A binder for this site on a beta family protein from Escherichia coli faces a mixed chemical problem. The surface combines aromatic rings and aliphatic side chains, which favor a nonpolar cover, with charges and exposed backbone groups, which need polar partners if they lose their water.

Target sequence: MKKFNYFPIMKTRDAELKAMSKLSSGVFDHIRPIYELTKSRKAKIAPDGDIHRRMLTIKDIQGERPFILDLTSNEKYINDQIRQLVDEKDGYYEWRYFINLYNHLNIIPMIH

The starting design is a 64-residue minibinder with two helices joined by a loop: QKEVEKMLLKHIEIASPELQKIVLEFQKRLGGNSSEPKVVTREMKEELRKHNSVFMKILLKLLQ

Folding the sequences together gives this model.
């Protein structure tokens, strides 16, 4: 029985996600990534970035494999969406809503 | 690609005692009994971060 032996911490930046997308199942059998969600690059339709674009890329990389999801604490990569998700109000209601929105993914959410 | 993946797997297998302890705690929390929520904390993550740089350096070779 193989067990995963490592939990690499990945910010959801373009280079890191592209590198992860190149890994074979042989490597994924031994790791469980921790993705630190960041804003996407600014674009005309998302002038302050969009975390949902990063979630779509994670879905493409992970498929049905479980992963741990957290939020970045680096001010450089935070936008209003992330600020909403770290809000403690009502027992982290916005974070829990966000996780449920992606309930088709095998997300292990990080506890704040 | 094959060479980079071989380096990644070797790095994972040859973990320091400190890293092995942190990984074991994560595995315990994620693989606990099925009736309890799977919970990992930011503090546990920060302990892992101290050991993350080598994996990242090797991984990013895939982009060269």
């Amino acid at each position: 029985m193989k067990k995963f032996n490592y939990f690499p911490i990945m910010k959801t930046r373009d280079a890191e996600l592209k590198a992860m997308s190149k890994l074979s199942s042989g490597v994924f059998d031994h790791i469980r990534p921790i993705y630190e969600l960041t804003k996407s690059r600014k674009a005309k339709i998302a002038p302050d970035g969009d975390i949902h674009r990063r979630m779509l890329t994670i879905k493409d990389i992970q498929g049905e494999r479980p992963f741990i999801l957290d939020l970045t604490s680096n001010e450089k990569y935070i936008n209003d969406q992330i600020r909403q998700l770290v809000d403690e109000k009502d027992g982290y209601y916005e974070w829990r809503y966000f996780i449920n929105l992606y309930n088709h993914l095998n997300i292990i959410p990080m506890i704040h | 690609q094959k060479e980079v993946e071989k380096m990644l797997l070797k790095h994972i297998e040859i973990a320091s005692p400190e890293l092995q302890k942190i990984v074991l705690e994560f595995q315990k929390r994620l693989g606990g009994n099925s009736s309890e929520p799977k919970v990992v904390t930011r503090e546990m993550k920060e302990e892992l971060r101290k050991h993350n740089s080598v994996f990242m350096k090797i991984l990013l070779k895939l982009l060269q």

Every structure and every verdict on binding here comes from computation, not experiment. Each candidate is made from and compared with the reference, the best design so far.

## Candidate 1

Q: What does Glu5→Arg do in the binder's first helix?

A: Computed binding is essentially unchanged, so the reference stays. Glu5 hydrogen-bonds to target Ser24. Arg5 bonds to the backbone of target Lys22 instead, displacing binder Gln1, and still touches Ser24 and Val27. The exchange appears roughly even.

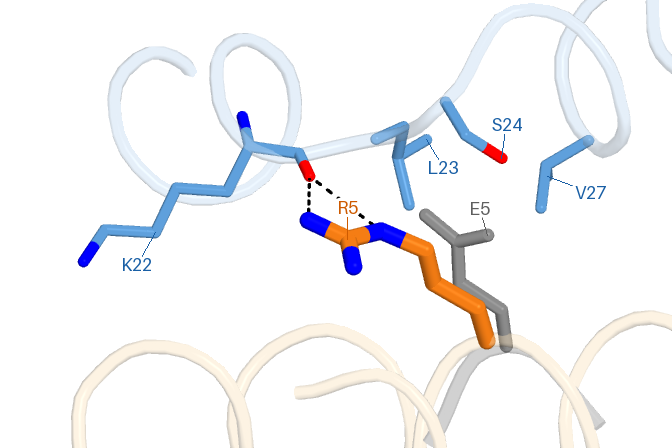
Glu5→Arg beside target Lys22, Ser24 and Val27, with the old side chain gray, the new one orange and target residues blue. Here and below, any dashes link polar atoms that lie close in one sampled model; a bond that most other predictions lack is treated as absent in the text.

## Candidate 2

Q: How does Glu18→Asp, in the same helix, fare?

A: It ranks higher and becomes the reference. Neither residue holds a steady contact with the target, so local contacts do not explain this. Elsewhere, binder His11 gains a hydrogen bond to target Tyr6 while binder Phe26 loses its packing, suggesting an indirect shift in pose.

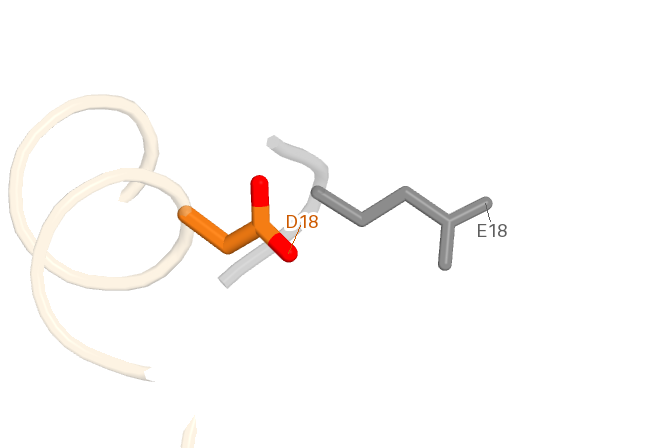
Glu18→Asp, with the old binder laid onto the new pose and no target residue near enough to draw.

## Candidate 3

Q: What follows from Leu63→Lys, near the end of the second helix?

A: Computed binding goes down, and Leu63 stays. Leucine rests against Ala15, Lys18, Ala19 and Lys22 of a target helix, whereas lysine reaches only Ala15. Small alanines and the hydrocarbon stems of lysines probably prefer a nonpolar neighbor to another positive charge.

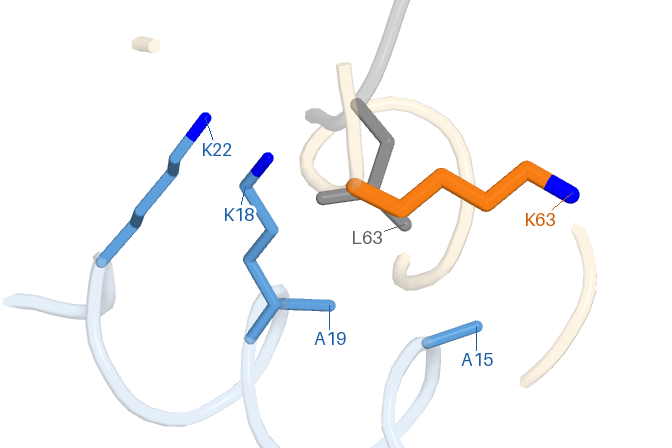
Leu63→Lys beside target Ala15, Lys18, Ala19 and Lys22.

## Candidate 4

Q: And His11→Phe, in the first helix?

A: This candidate ranks lower and is dropped. Both rings lie against target Tyr6, but only histidine can also hydrogen-bond to it. That polar link plausibly accounts for the difference.

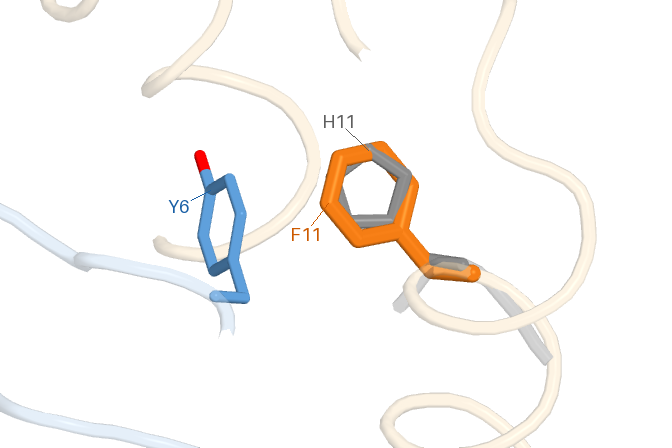
His11→Phe beside target Tyr6.

## Candidate 5

Q: What does Phe55→His do in the second helix?

A: Computed binding falls sharply, so Phe55 stays. Phenylalanine sits against target Tyr6 and Pro8. Histidine keeps both contacts and adds hydrogen bonds to Tyr6 and the backbone of target Ile9, although binder His11 loses its bond to Tyr6. The new bonds apparently cannot repay the cost of putting a polar ring in a hydrophobic spot.

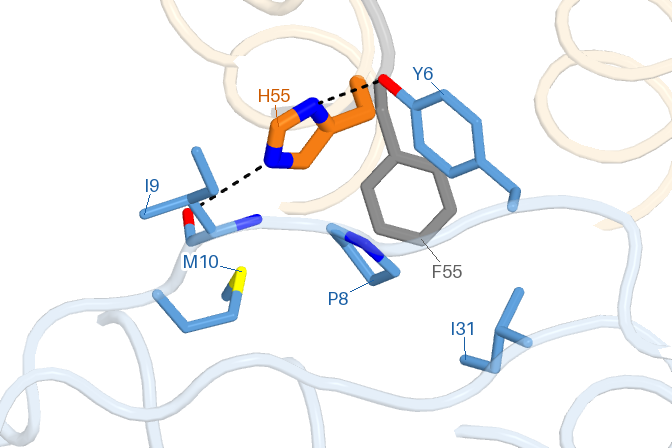
Phe55→His among target Tyr6, Pro8, Ile9, Met10 and Ile31.

## Candidate 6

Q: Where does Leu19→Gln, in the first helix, leave the design?

A: Computed binding goes up, making this the reference. Leucine only touches target Tyr6. Glutamine preserves that contact and hydrogen-bonds to the backbone of target Phe7. Loops often leave backbone groups unpaired, and the amide seems well placed to satisfy one.

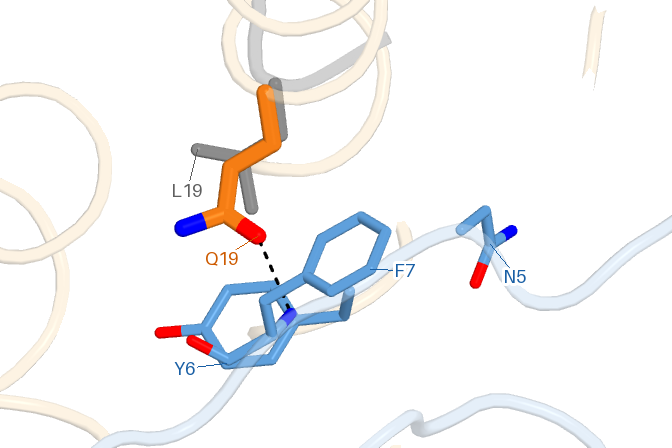
Leu19→Gln beside target Asn5, Tyr6 and Phe7.

## Candidate 7

Q: What happens with Phe55→Asp?

A: The design ranks far lower and is discarded. Aspartate still touches target Tyr6 but loses Pro8. A short carboxylate offers little nonpolar surface and is costly to strip of water. Together with the histidine result, this suggests that position 55 needs hydrophobic character.

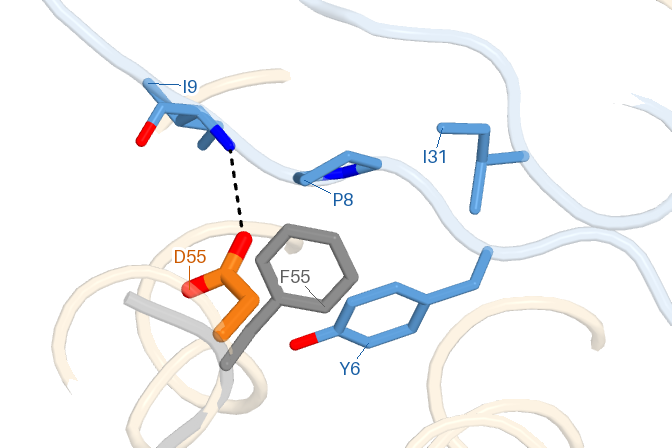
Phe55→Asp among target Tyr6, Pro8, Ile9 and Ile31.

## Candidate 8

Q: What is the effect of Ile12→Thr in the first helix?

A: The ranking holds about level, and Ile12 is retained. Isoleucine touches target Tyr6, His30 and Ile31, while the smaller threonine keeps only Tyr6. The other two contacts seem to contribute little.

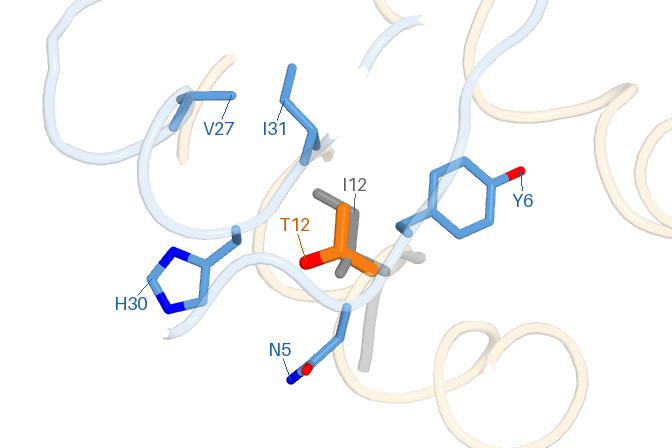
Ile12→Thr near target Tyr6, Val27, His30 and Ile31.

## Candidate 9

Q: How does Glu5→Tyr + Met56→Gln, one replacement in each helix, compare?

A: The pair ranks higher, and both enter the reference. Tyr5 gives up glutamate's contacts with target Ser24 and Val27, instead lying against Leu23 and hydrogen-bonding to the Lys22 backbone. Gln56 loses methionine's contact with target Met10 but adds a hydrogen bond to target Glu16, a natural partner for an amide. Binder Asn52 also gains bonds to target Tyr6 and the Phe7 backbone. Neither replacement is tested alone, so the credit cannot be divided.

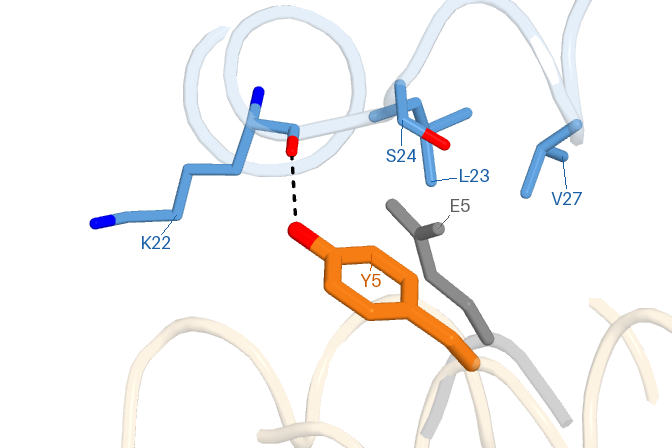
Glu5→Tyr beside target Lys22, Leu23, Ser24 and Val27.

## Candidate 10

Q: What comes of Tyr5→Phe + Phe55→Leu?

A: Computed binding goes down, and neither is kept. Without a hydroxyl, Phe5 cannot bond to the target Lys22 backbone, though it touches more residues. Leu55 still meets target Tyr6 and Pro8, but with a smaller, nonaromatic surface. Either change, or both, could be responsible.

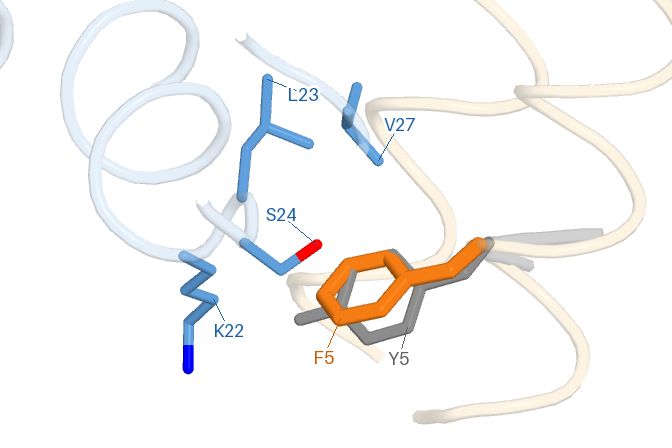
Tyr5→Phe beside target Lys22, Leu23, Ser24 and Val27.

## Candidate 11

Q: How does Gln19→Leu fare in the current reference?

A: It ranks lower, so Gln19 stays. Leucine keeps target Tyr6 but loses both the packing and the backbone bond with Phe7. Binder Gln20 and Asn52 also lose hydrogen bonds to this loop. Glutamine now outranks leucine in two backgrounds, supporting the inference that its amide helps organize a polar network.

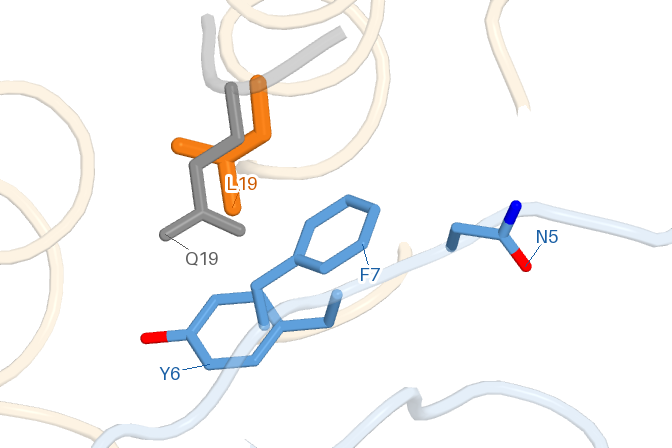
Gln19→Leu beside target Asn5, Tyr6 and Phe7.

## Candidate 12

Q: And Gln19→Glu?

A: Computed binding drops steeply, and the reference stands. Glutamate hydrogen-bonds to target Tyr6 but loses Phe7, while binder Ser16 and Gln20 lose their bonds to the target Asn5 backbone. Despite its similar shape, glutamate is charged and lacks the amide's hydrogen-bond donor, which probably makes it a poor partner for this backbone.

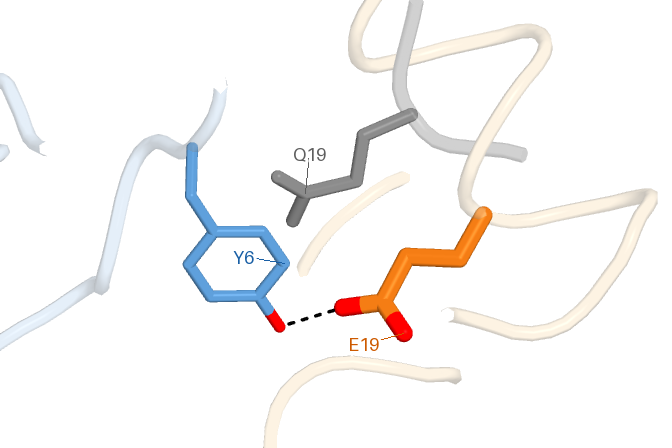
Gln19→Glu beside target Tyr6, with the old binder laid onto the new pose.

## Candidate 13

Q: What does Glu36→Asp do in the binder's connecting loop?

A: Computed binding stays about the same, and binder Glu36 remains. The shorter acid loses a hydrogen bond to target Asn5 but preserves the salt bridge with target Arg32. Charge may matter more here than reach.

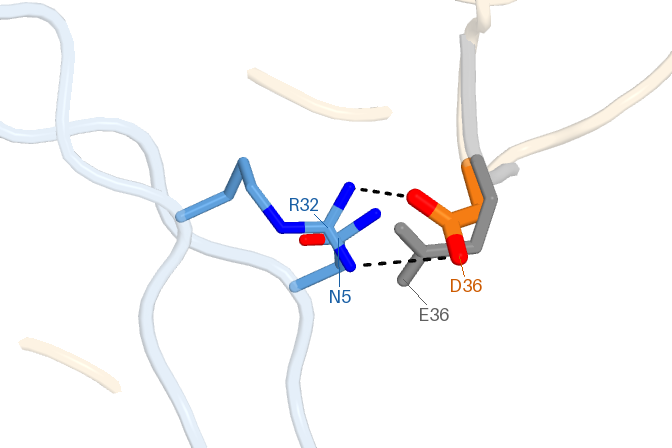
Binder Glu36→Asp beside target Asn5 and Arg32.

## Candidate 14

Q: What about Glu36→Arg + Leu60→Lys, in the binder's loop and second helix?

A: The combination ranks lower and is set aside. Arg36 loses the bond to target Asn5 and puts a positive charge near target Arg32, where a salt bridge was. Lys60 loses leucine's contact with target Ala15. Both changes are plausible liabilities, and this candidate cannot separate them.

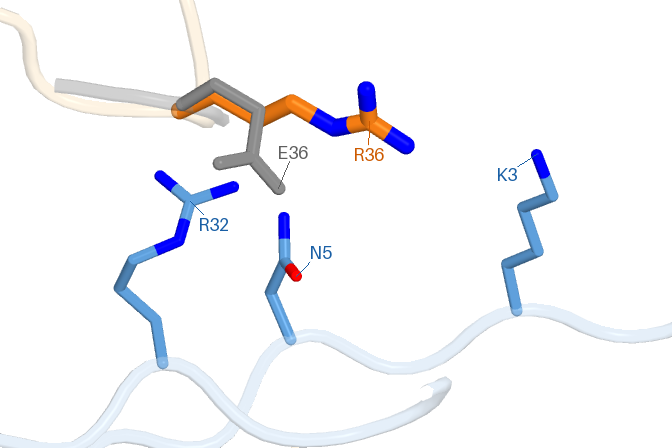
Binder Glu36→Arg near target Lys3, Asn5 and Arg32.

## Candidate 15

Q: What follows from Leu48→Lys in the second helix?

A: It ranks far lower, and Leu48 stays. Leucine lies against the ring of target Phe7. With lysine, the complex cannot be modelled reliably, so its contacts are unknown. A charge forced into a hydrophobic junction is a reasonable guess at the cause.

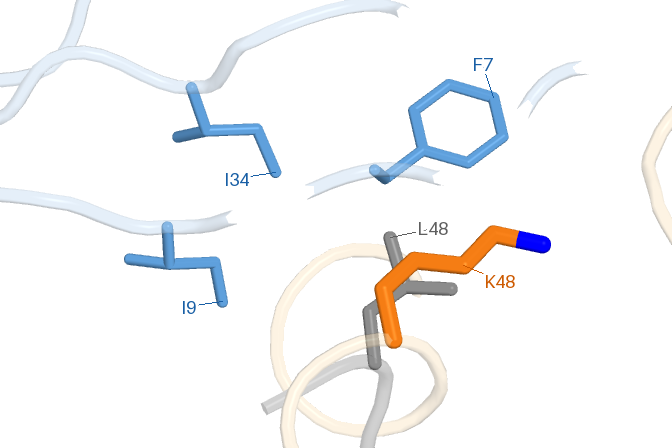
Leu48→Lys near target Phe7, Ile9 and Ile34.

## Candidate 16

Q: How does His11→Phe + Arg49→Lys, spanning both helices, compare?

A: Computed binding goes down sharply, and both are rejected. Phe11 again lacks the hydrogen bond to target Tyr6. Lys49 still touches target Ile9 but loses arginine's salt bridge with target Glu36, perhaps through shorter reach. His11→Phe alone cost less in an earlier reference, which hints that Arg49 matters, though its replacement is never isolated.

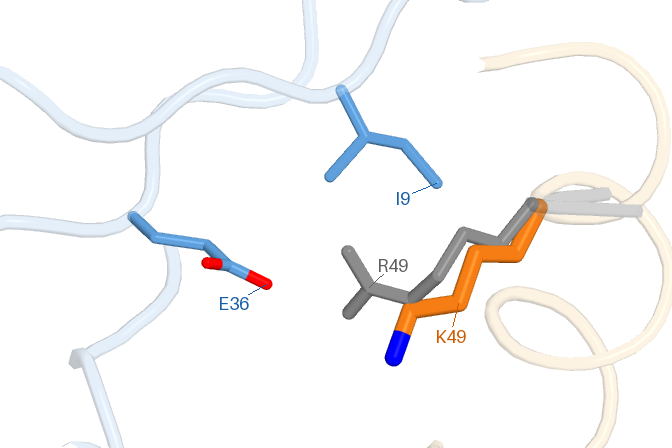
Arg49→Lys beside target Ile9 and Glu36.

## What this target wants

The best design is candidate 9, which carries Glu5→Tyr + Glu18→Asp + Leu19→Gln + Met56→Gln. It ranks far higher than the start, with a confidently predicted interface.

Final sequence: QKEVYKMLLKHIEIASPDQQKIVLEFQKRLGGNSSEPKVVTREMKEELRKHNSVFQKILLKLLQ

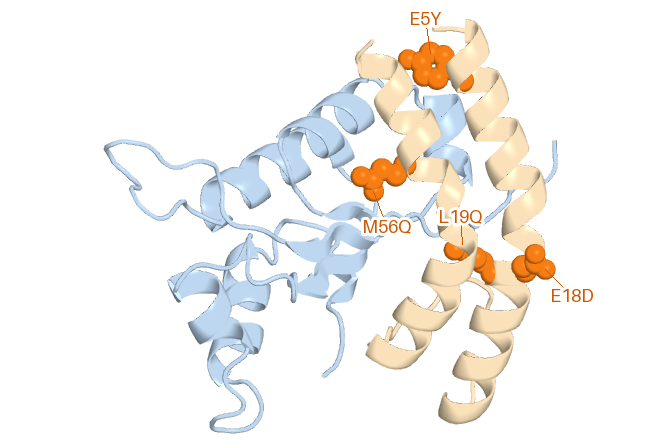
The final complex, with the target pale blue, the binder pale orange and side chains that differ from the start as orange spheres.

The predictions favor a binder that grips the target loop around Tyr6, Phe7 and Pro8 with both nonpolar and polar groups. Binder Phe55 and Leu48 provide the hydrophobic cover. Beside them, a neutral amide at position 19 meets the backbone, and His11 hydrogen-bonds to Tyr6. Binder Leu63 supplies a further nonpolar contact on the target helix.

Other preferences are less certain. Tyr5 and Gln56 are favored as a pair, and Asp18 helps for no evident local reason. An acid of either length suits binder position 36, opposite target Arg32, and Arg49 seems worth keeping opposite target Glu36. Binder Val40, Lys45 and Asn52 also contact the target extensively but are untested, while position 12 tolerates threonine.

The predictions argue against charge at binder positions 19, 48, 55 and 63, a polar ring at 55, and purely nonpolar replacements for His11 or Gln19. An extra hydrogen bond appears useful where it meets an available partner without sacrificing hydrophobic cover.